Editing a nanobody against SirA

The target is the sporulation inhibitor of replication protein SirA, from Bacillaceae: MYEYSIYRIREEIANHYYHKSDILYRFLKEYESNKELLYLHGQFLYITNKFTQKIIELYLNKFLSKKISYKIEQSKIKIFNEKKSITLHINKNCINFRCESLHDAEELLFPVLRKFDPLLFVIGKKHINYGWISPITRLSNEQGNLVLYSSR

The starting binder is a nanobody: QVQLQESGGGLVQAGGSLRLSCAASGHTFSDNAIGWFRQAPGKEREFVGAIQVFIGFTSYADSVKDRFTISRDNAKNTVYLEMNNLKPEDTAVYYCAAAETLSTIRLRPSEADYWGQGTQVTVSS

Predicted starting complex, target first:
Amino acid sequence: MYEYSIYRIREEIANHYYHKSDILYRFLKEYESNKELLYLHGQFLYITNKFTQKIIELYLNKFLSKKISYKIEQSKIKIFNEKKSITLHINKNCINFRCESLHDAEELLFPVLRKFDPLLFVIGKKHINYGWISPITRLSNEQGNLVLYSSR
Amino acid sequence: QVQLQESGGGLVQAGGSLRLSCAASGHTFSDNAIGWFRQAPGKEREFVGAIQVFIGFTSYADSVKDRFTISRDNAKNTVYLEMNNLKPEDTAVYYCAAAETLSTIRLRPSEADYWGQGTQVTVSS
Repeated sequence: MYEYSIYRIREEIANHYYHKSDILYRFLKEYESNKELLYLHGQFLYITNKFTQKIIELYLNKFLSKKISYKIEQSKIKIFNEKKSITLHINKNCINFRCESLHDAEELLFPVLRKFDPLLFVIGKKHINYGWISPITRLSNEQGNLVLYSSR
Repeated sequence: QVQLQESGGGLVQAGGSLRLSCAASGHTFSDNAIGWFRQAPGKEREFVGAIQVFIGFTSYADSVKDRFTISRDNAKNTVYLEMNNLKPEDTAVYYCAAAETLSTIRLRPSEADYWGQGTQVTVSS
């Protein structure tokens, strides 16, 4: 089982750091280790947007595949099909989830989260694995761009 | 690949003001936090304050809070330390330092990637 945290990144920050995700990763790891430090918490709030559990529940209800089920128990949500399951915890500052592989997260969870917000950044808790759940969405009049994921 | 140069140091009377400049050269200015440190004779280098260049977020040591202000001029790749109501205990060599980070938490000297050469500030009574 692997553990991950999902952060919702403010658009200006995401646009600036999309291809410099190591800088964003190091900051978020530092924040996780030092939550009591006032400077760091202030920067975190400036860099991120909050999650609202009821909004996530709305997106699950509206956009989750008919083949995938979910159950809600306070701040816990179990998302599953016949073979695979993911448990996630939602709080205002991040979503934490556990999975056997990111393939399971890609099958069960990430499509719905992309509809909610394409600027979600995922980091591994006890291993170095991080990246964006969506391709780059930089606003430009140039439409020929290929978008690269900075995912691991 | 960042080079830093401080300027603006000198002798000033207690209660006076000085503005230090930290000019940066290199391609990653906007990705850095720029910190000011000072070192008095016989003491360890201490944090004064910092700015994250892209987001403009600042932090200060308690000893200089409300007297010192850090600002930036991104067109000139320059960070300023405006020091007001100077006291003799502010006498030190002032250094700017850069780290490629989003954090403005009190930069420790070991975390800085690049250092300037320092500029002397002397506050007479």

The site on SirA is mostly helical. It includes aromatic residues (Tyr17, Phe27, Tyr39, Tyr46), polar Gln43 and charged groups (Asp22, Arg26, Glu30, and Lys20 in a loop). Numbering is sequential along each chain, not an antibody scheme.

All structures and changes in binding here are predicted, not measured. Each round edits the parent sequence, the best nanobody so far. Edits come in pairs, so individual effects can only be inferred.

1. What does p.Ile55Thr + p.Ser103His do? In CDR2, Ile55 packs against the target's Tyr46, while CDR3's Ser103 grazes its Phe27, Glu30, Leu40 and Gln43. The pair is expected to reduce affinity and is dropped. No reliable pose emerges, but threonine may offer too little nonpolar surface, or histidine too much bulk.

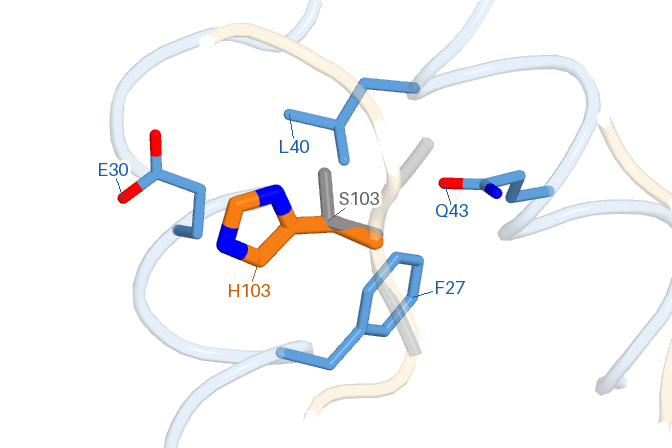
The p.Ser103His edit near target Phe27, Glu30, Leu40 and Gln43, with the old side chain gray, the new one orange and target residues blue. Each close-up shows one of several predicted models, with close polar atoms joined by dashes; the text counts only contacts that most of the models share.

2. How does p.Asp31Asn + p.Leu102Phe fare? CDR1's Asp31 salt-bridges to the target's Lys20, hydrogen-bonds to His16 and touches Ile23. Leu102 lies against target Tyr17, Ile23, Leu24 and Phe27, its backbone bonding to Gln43. The modelled interaction gets weaker, so the parent sequence stays. The pose is uncertain; asparagine lacks the bridging charge, and phenylalanine may overfill the leucine's space.

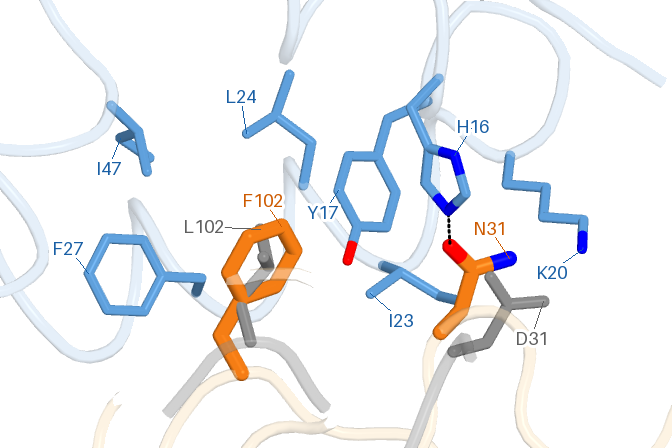
The p.Asp31Asn + p.Leu102Phe edits with target His16, Tyr17, Lys20, Ile23, Leu24 and Phe27.

3. What follows from p.Leu102Pro + p.Ser103Gly? These neighbours both reach the target's Phe27 and Gln43, serine only lightly. The change is predicted to be damaging and is discarded. Without a dependable pose, one guess is that proline's rigidity and glycine's flexibility distort CDR3.

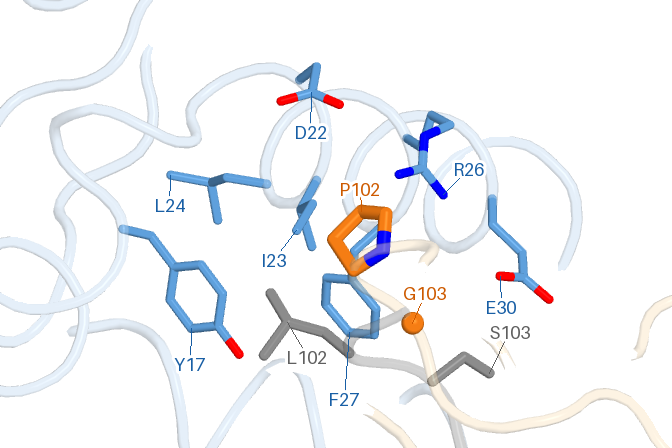
The p.Leu102Pro + p.Ser103Gly variant laid onto the earlier pose, with target Tyr17, Ile23, Leu24 and Phe27.

4. What about p.Ser103Trp + p.Arg106Val? Ser103 sits loosely among its target neighbours, and Arg106 just brushes the target's Tyr39. Predicted affinity falls, and neither edit is kept. The nanobody cannot be placed with confidence, perhaps because light contact at 103 does not mean room for an indole.

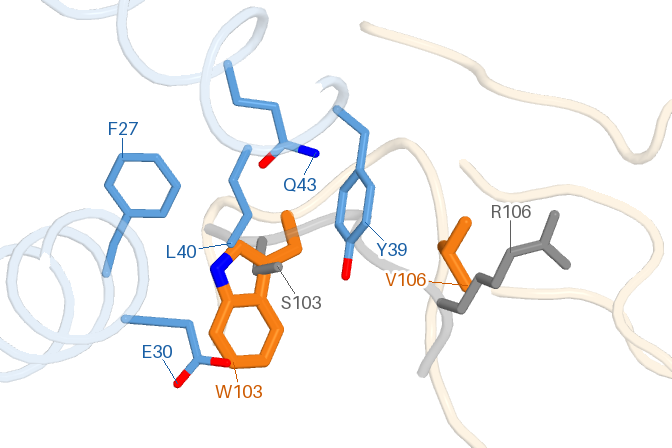
The p.Ser103Trp + p.Arg106Val edits with target Phe27, Glu30, Tyr39, Leu40 and Gln43.

5. How does p.Thr101Ser + p.Thr104Ile compare? Within CDR3, Thr101 skims the target's Ile23, and Thr104 makes a backbone hydrogen bond to its Gln43. This is expected to enhance affinity, and both edits enter the parent sequence. Ile104 keeps that bond and packs against target Tyr39 and Gln43, while binder Phe57 gains contact with Tyr46. Ser101 stays peripheral, so added nonpolar packing is the likelier cause.

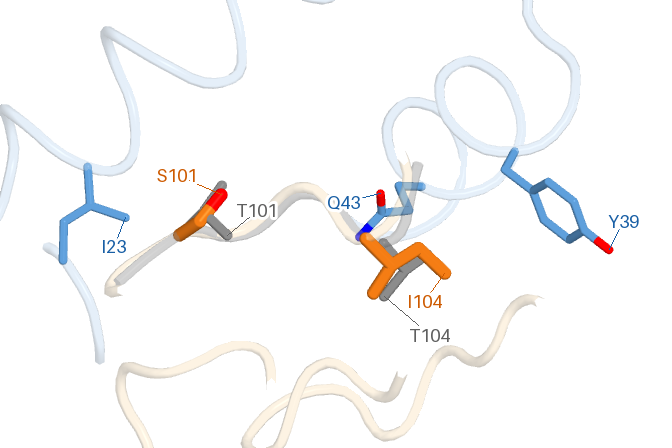
The p.Thr101Ser + p.Thr104Ile edits with target Ile23, Tyr39 and Gln43.

6. What comes of p.Ser30Phe + p.Leu102Phe? CDR1's Ser30 only grazes the target's His16 and Tyr17, while Leu102 fills its hydrophobic patch. The modelled interaction gets much weaker, and the pair is rejected. No trustworthy pose results, though a second setback with Phe102 suggests crowding.

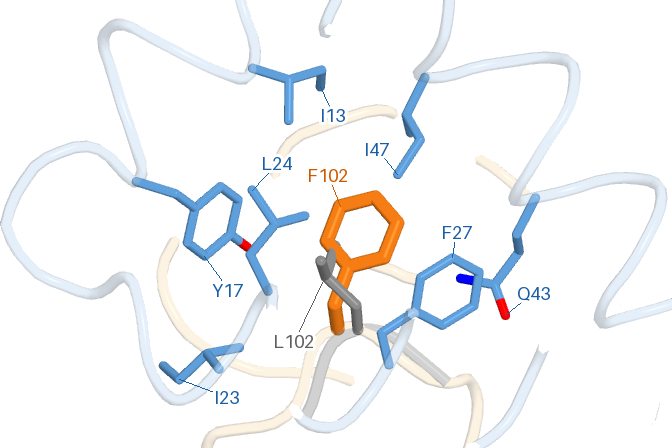
The p.Leu102Phe edit with target Tyr17, Ile23, Leu24 and Phe27.

7. What is the effect of p.Ile105Ser + p.Leu107Arg? In CDR3, Ile105 now rests against the target's Tyr39 and Leu40, and Leu107 has no lasting contact. The pair is predicted to be advantageous and is carried forward. Ser105 retains both contacts and hydrogen-bonds to target Glu30, while Arg107 reaches Tyr39. A hydroxyl plausibly suits that carboxylate better than a hydrocarbon does.

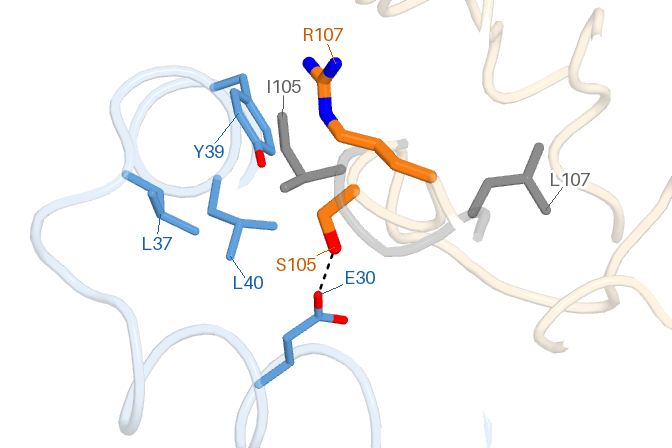
The p.Ile105Ser + p.Leu107Arg edits with target Glu30, Leu37, Tyr39 and Leu40.

8. Where does p.Phe54Asn + p.Ser105Asp lead? CDR2's Phe54 covers the target's Glu12, Ile13, His16 and Tyr17, and Ser105 bonds to its Glu30. The edits are expected to reduce affinity sharply and are dropped. The pose is unresolved, but losing a broad ring and putting an acid beside target Glu30 could each hurt.

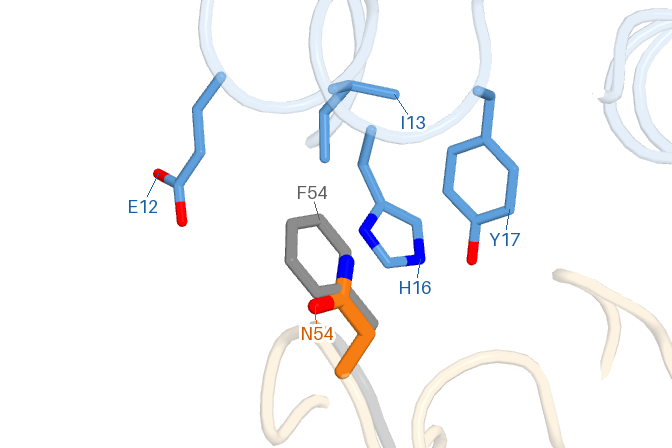
The p.Phe54Asn edit with target Glu12, Ile13, His16 and Tyr17.

9. What happens with p.Ser30Tyr + p.Phe54His? Both original residues face the target's His16 and Tyr17, serine lightly and phenylalanine closely. This is predicted to be highly damaging, so the parent sequence stands. Tyr30 and His54 both pack against target His16, and His54 touches and hydrogen-bonds to Tyr17. However, packing with target Glu12 and Ile13 disappears, as does binder Gln52's bond to Tyr17. The smaller, polar ring probably covers this surface poorly.

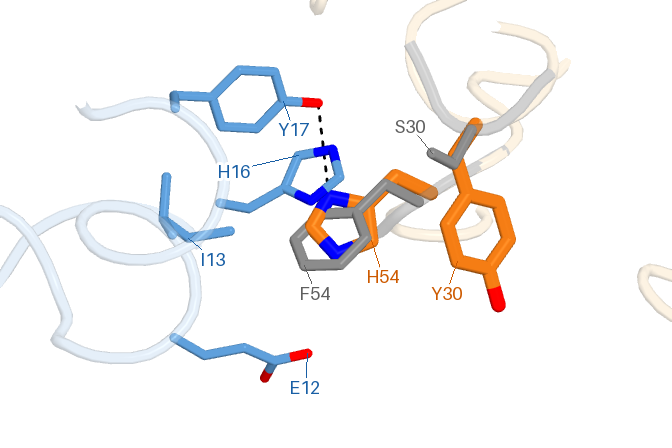
The p.Ser30Tyr + p.Phe54His edits with target Glu12, Ile13, His16 and Tyr17.

10. How does p.Glu100Asp + p.Ile104Leu turn out? CDR3's Glu100 touches the target's Ile23, bonds through its backbone to Arg26 and lies near like-charged Asp22. Ile104 meets target Tyr39 and Gln43. The modelled interaction gets far weaker, and both edits are discarded. No pose is credible; aspartate keeps the negative charge on a shorter chain, and leucine's different branching may fit less well.

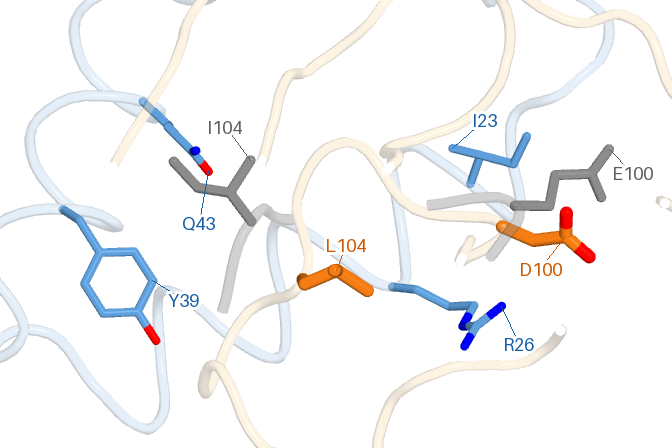
The p.Glu100Asp + p.Ile104Leu edits with target Ile23, Arg26, Tyr39 and Gln43.

11. What does p.Ser30Ile + p.Ser103Leu bring? Ser30 remains at the edge of the target's His16 and Tyr17, while Ser103 now hydrogen-bonds to its Glu30. A large loss of affinity is expected, and the pair is not kept. The placement is unreliable, but leucine cannot supply the hydroxyl's bond and may be too large.

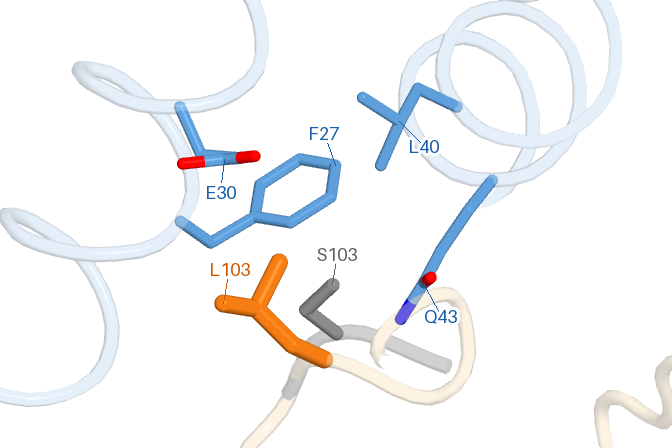
The p.Ser103Leu edit with target Phe27, Glu30, Leu40 and Gln43.

12. And p.Leu102Phe + p.Arg107Glu? Leu102 occupies the patch around the target's Phe27, and Arg107 leans on its Tyr39. The change is predicted to be severely damaging and is dropped. No firm pose is found. Phe102 has now lost with three different partners, which points to it without clearing the charge reversal.

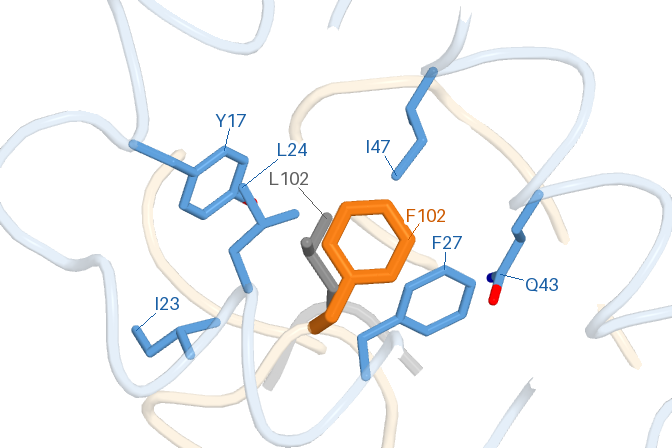
The p.Leu102Phe edit with target Tyr17, Ile23, Leu24, Phe27, Gln43 and Ile47.

13. What results from p.Asp31Thr + p.Ser103Lys? Asp31 engages the target's His16 and Lys20, and Ser103 its Glu30. The modelled interaction gets much weaker, leaving the parent sequence unchanged. With the pose in doubt, the reason is tentative: threonine forfeits the salt bridge, and lysine may be too long despite complementing the acid.

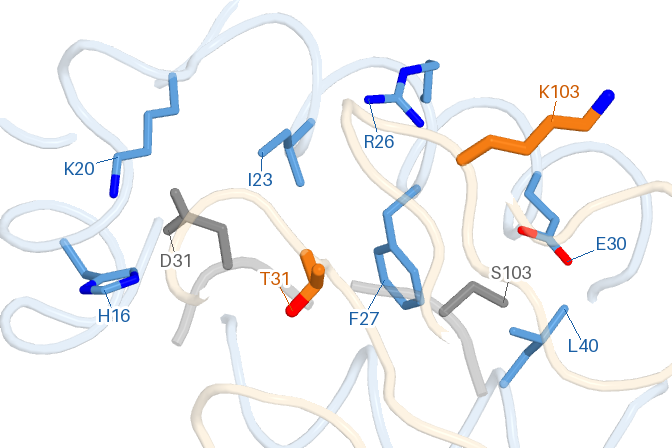
The p.Asp31Thr + p.Ser103Lys variant laid onto the earlier pose, with target His16, Lys20, Phe27 and Glu30.

14. How does p.Ser30Glu + p.Glu100Arg perform? Ser30 has only glancing contact with the target's His16 and Tyr17, and Glu100 sits near its acidic Asp22. The pair is expected to enhance affinity and is adopted. Arg100 salt-bridges to target Asp22 and preserves the Ile23 packing and the backbone bond to Arg26, despite sharing that residue's charge. The binder's Glu30 stays marginal, so turning repulsion into attraction probably explains the gain.

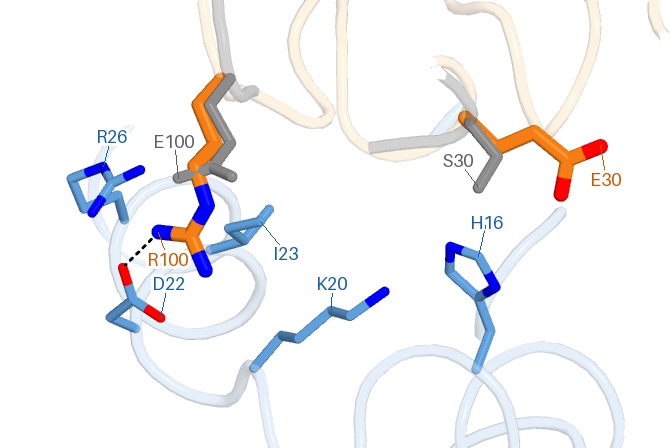
The p.Ser30Glu + p.Glu100Arg edits with target His16, Lys20, Asp22, Ile23 and Arg26.

15. What changes with p.Ser101Phe + p.Ile104Leu? Ser101 brushes the target's Ile23, and Ile104 packs against its Tyr39 and Gln43. This is predicted to be damaging and is set aside. Phe101 only skims target Ile23 and Arg26, Leu104 holds Gln43 but loses Tyr39, and binder Leu102 slips off Ile23 and Leu24. Isoleucine's shape seems better suited to Tyr39.

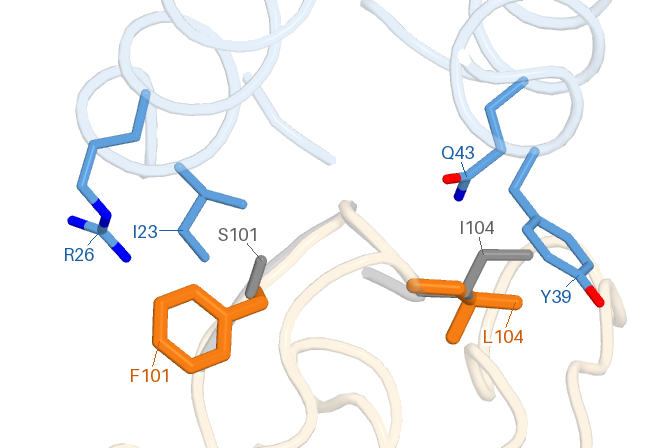
The p.Ser101Phe + p.Ile104Leu edits with target Ile23, Arg26, Tyr39 and Gln43.

16. What does p.Gln52Ala + p.Ala112Tyr yield? CDR2's Gln52 hydrogen-bonds to the target's Tyr17, and CDR3's Ala112 makes no steady contact. The modelled interaction gets stronger, and this becomes the parent sequence. Ala52 gives up the bond and merely grazes target Gln43, Tyr112 finds no stable partner, and binder Leu102 loses its packing with Ile23 and Leu24. These contacts do not explain the gain.

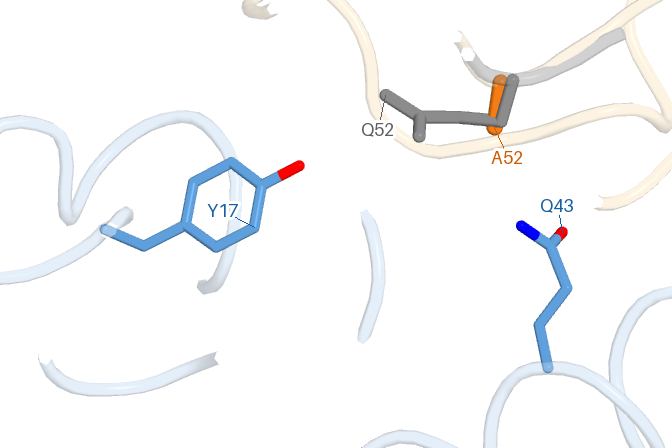
The p.Gln52Ala edit with target Tyr17 and Gln43.

17. How does p.Arg100Asp + p.Leu102Val fare? Arg100 bridges to the target's Asp22 and touches Ile23 and Arg26, while Leu102 meets its Phe27 and Gln43. The pair is expected to reduce affinity greatly and is rejected. Asp100 retains only the backbone bond to target Arg26, whereas Val102 keeps leucine's contacts and adds Ile23. Elsewhere, some contacts appear, but binder Phe54 leaves Tyr17 and Ile55 leaves Gln43. The lost salt bridge is the likeliest cause.

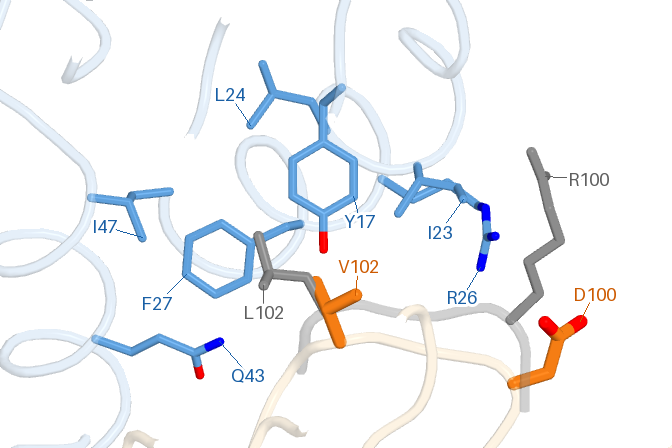
The p.Arg100Asp + p.Leu102Val edits with target Tyr17, Ile23, Arg26, Phe27 and Gln43.

The best design comes from round 16 and carries p.Ser30Glu + p.Gln52Ala + p.Glu100Arg + p.Thr101Ser + p.Thr104Ile + p.Ile105Ser + p.Leu107Arg + p.Ala112Tyr. It is predicted to bind far better than the start, with a confidently modelled interface.

Its sequence is: QVQLQESGGGLVQAGGSLRLSCAASGHTFEDNAIGWFRQAPGKEREFVGAIAVFIGFTSYADSVKDRFTISRDNAKNTVYLEMNNLKPEDTAVYYCAAARSLSISRRRPSEYDYWGQGTQVTVSS

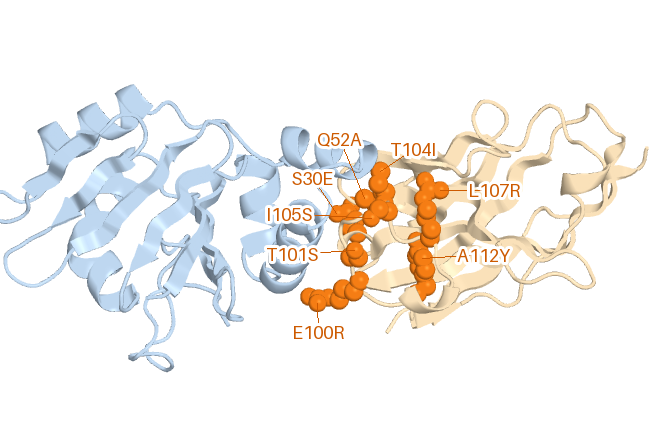
The whole final complex, target pale blue and binder pale orange, with side chains that differ from the start as orange spheres.

Against SirA, the predictions favor nonpolar cover: binder Phe54 over target Glu12, Ile13, His16 and Tyr17; Ile55 and Phe57 against Gln43 and Tyr46; Leu102 against Phe27; and Ile104 against Tyr39. The backbones of binder residues 102 and 104 bond to target Gln43.

They also favor matched polar partners: an acid at binder position 31 for target Lys20, arginine at 100 for Asp22, and small hydroxyls at 103 and 105 for Glu30. Bearing in mind that no edit is tested alone, they weigh against polar replacements at 54, acids at 100 or 105, phenylalanine or proline at 102, bulk at 103, and leucine at 104.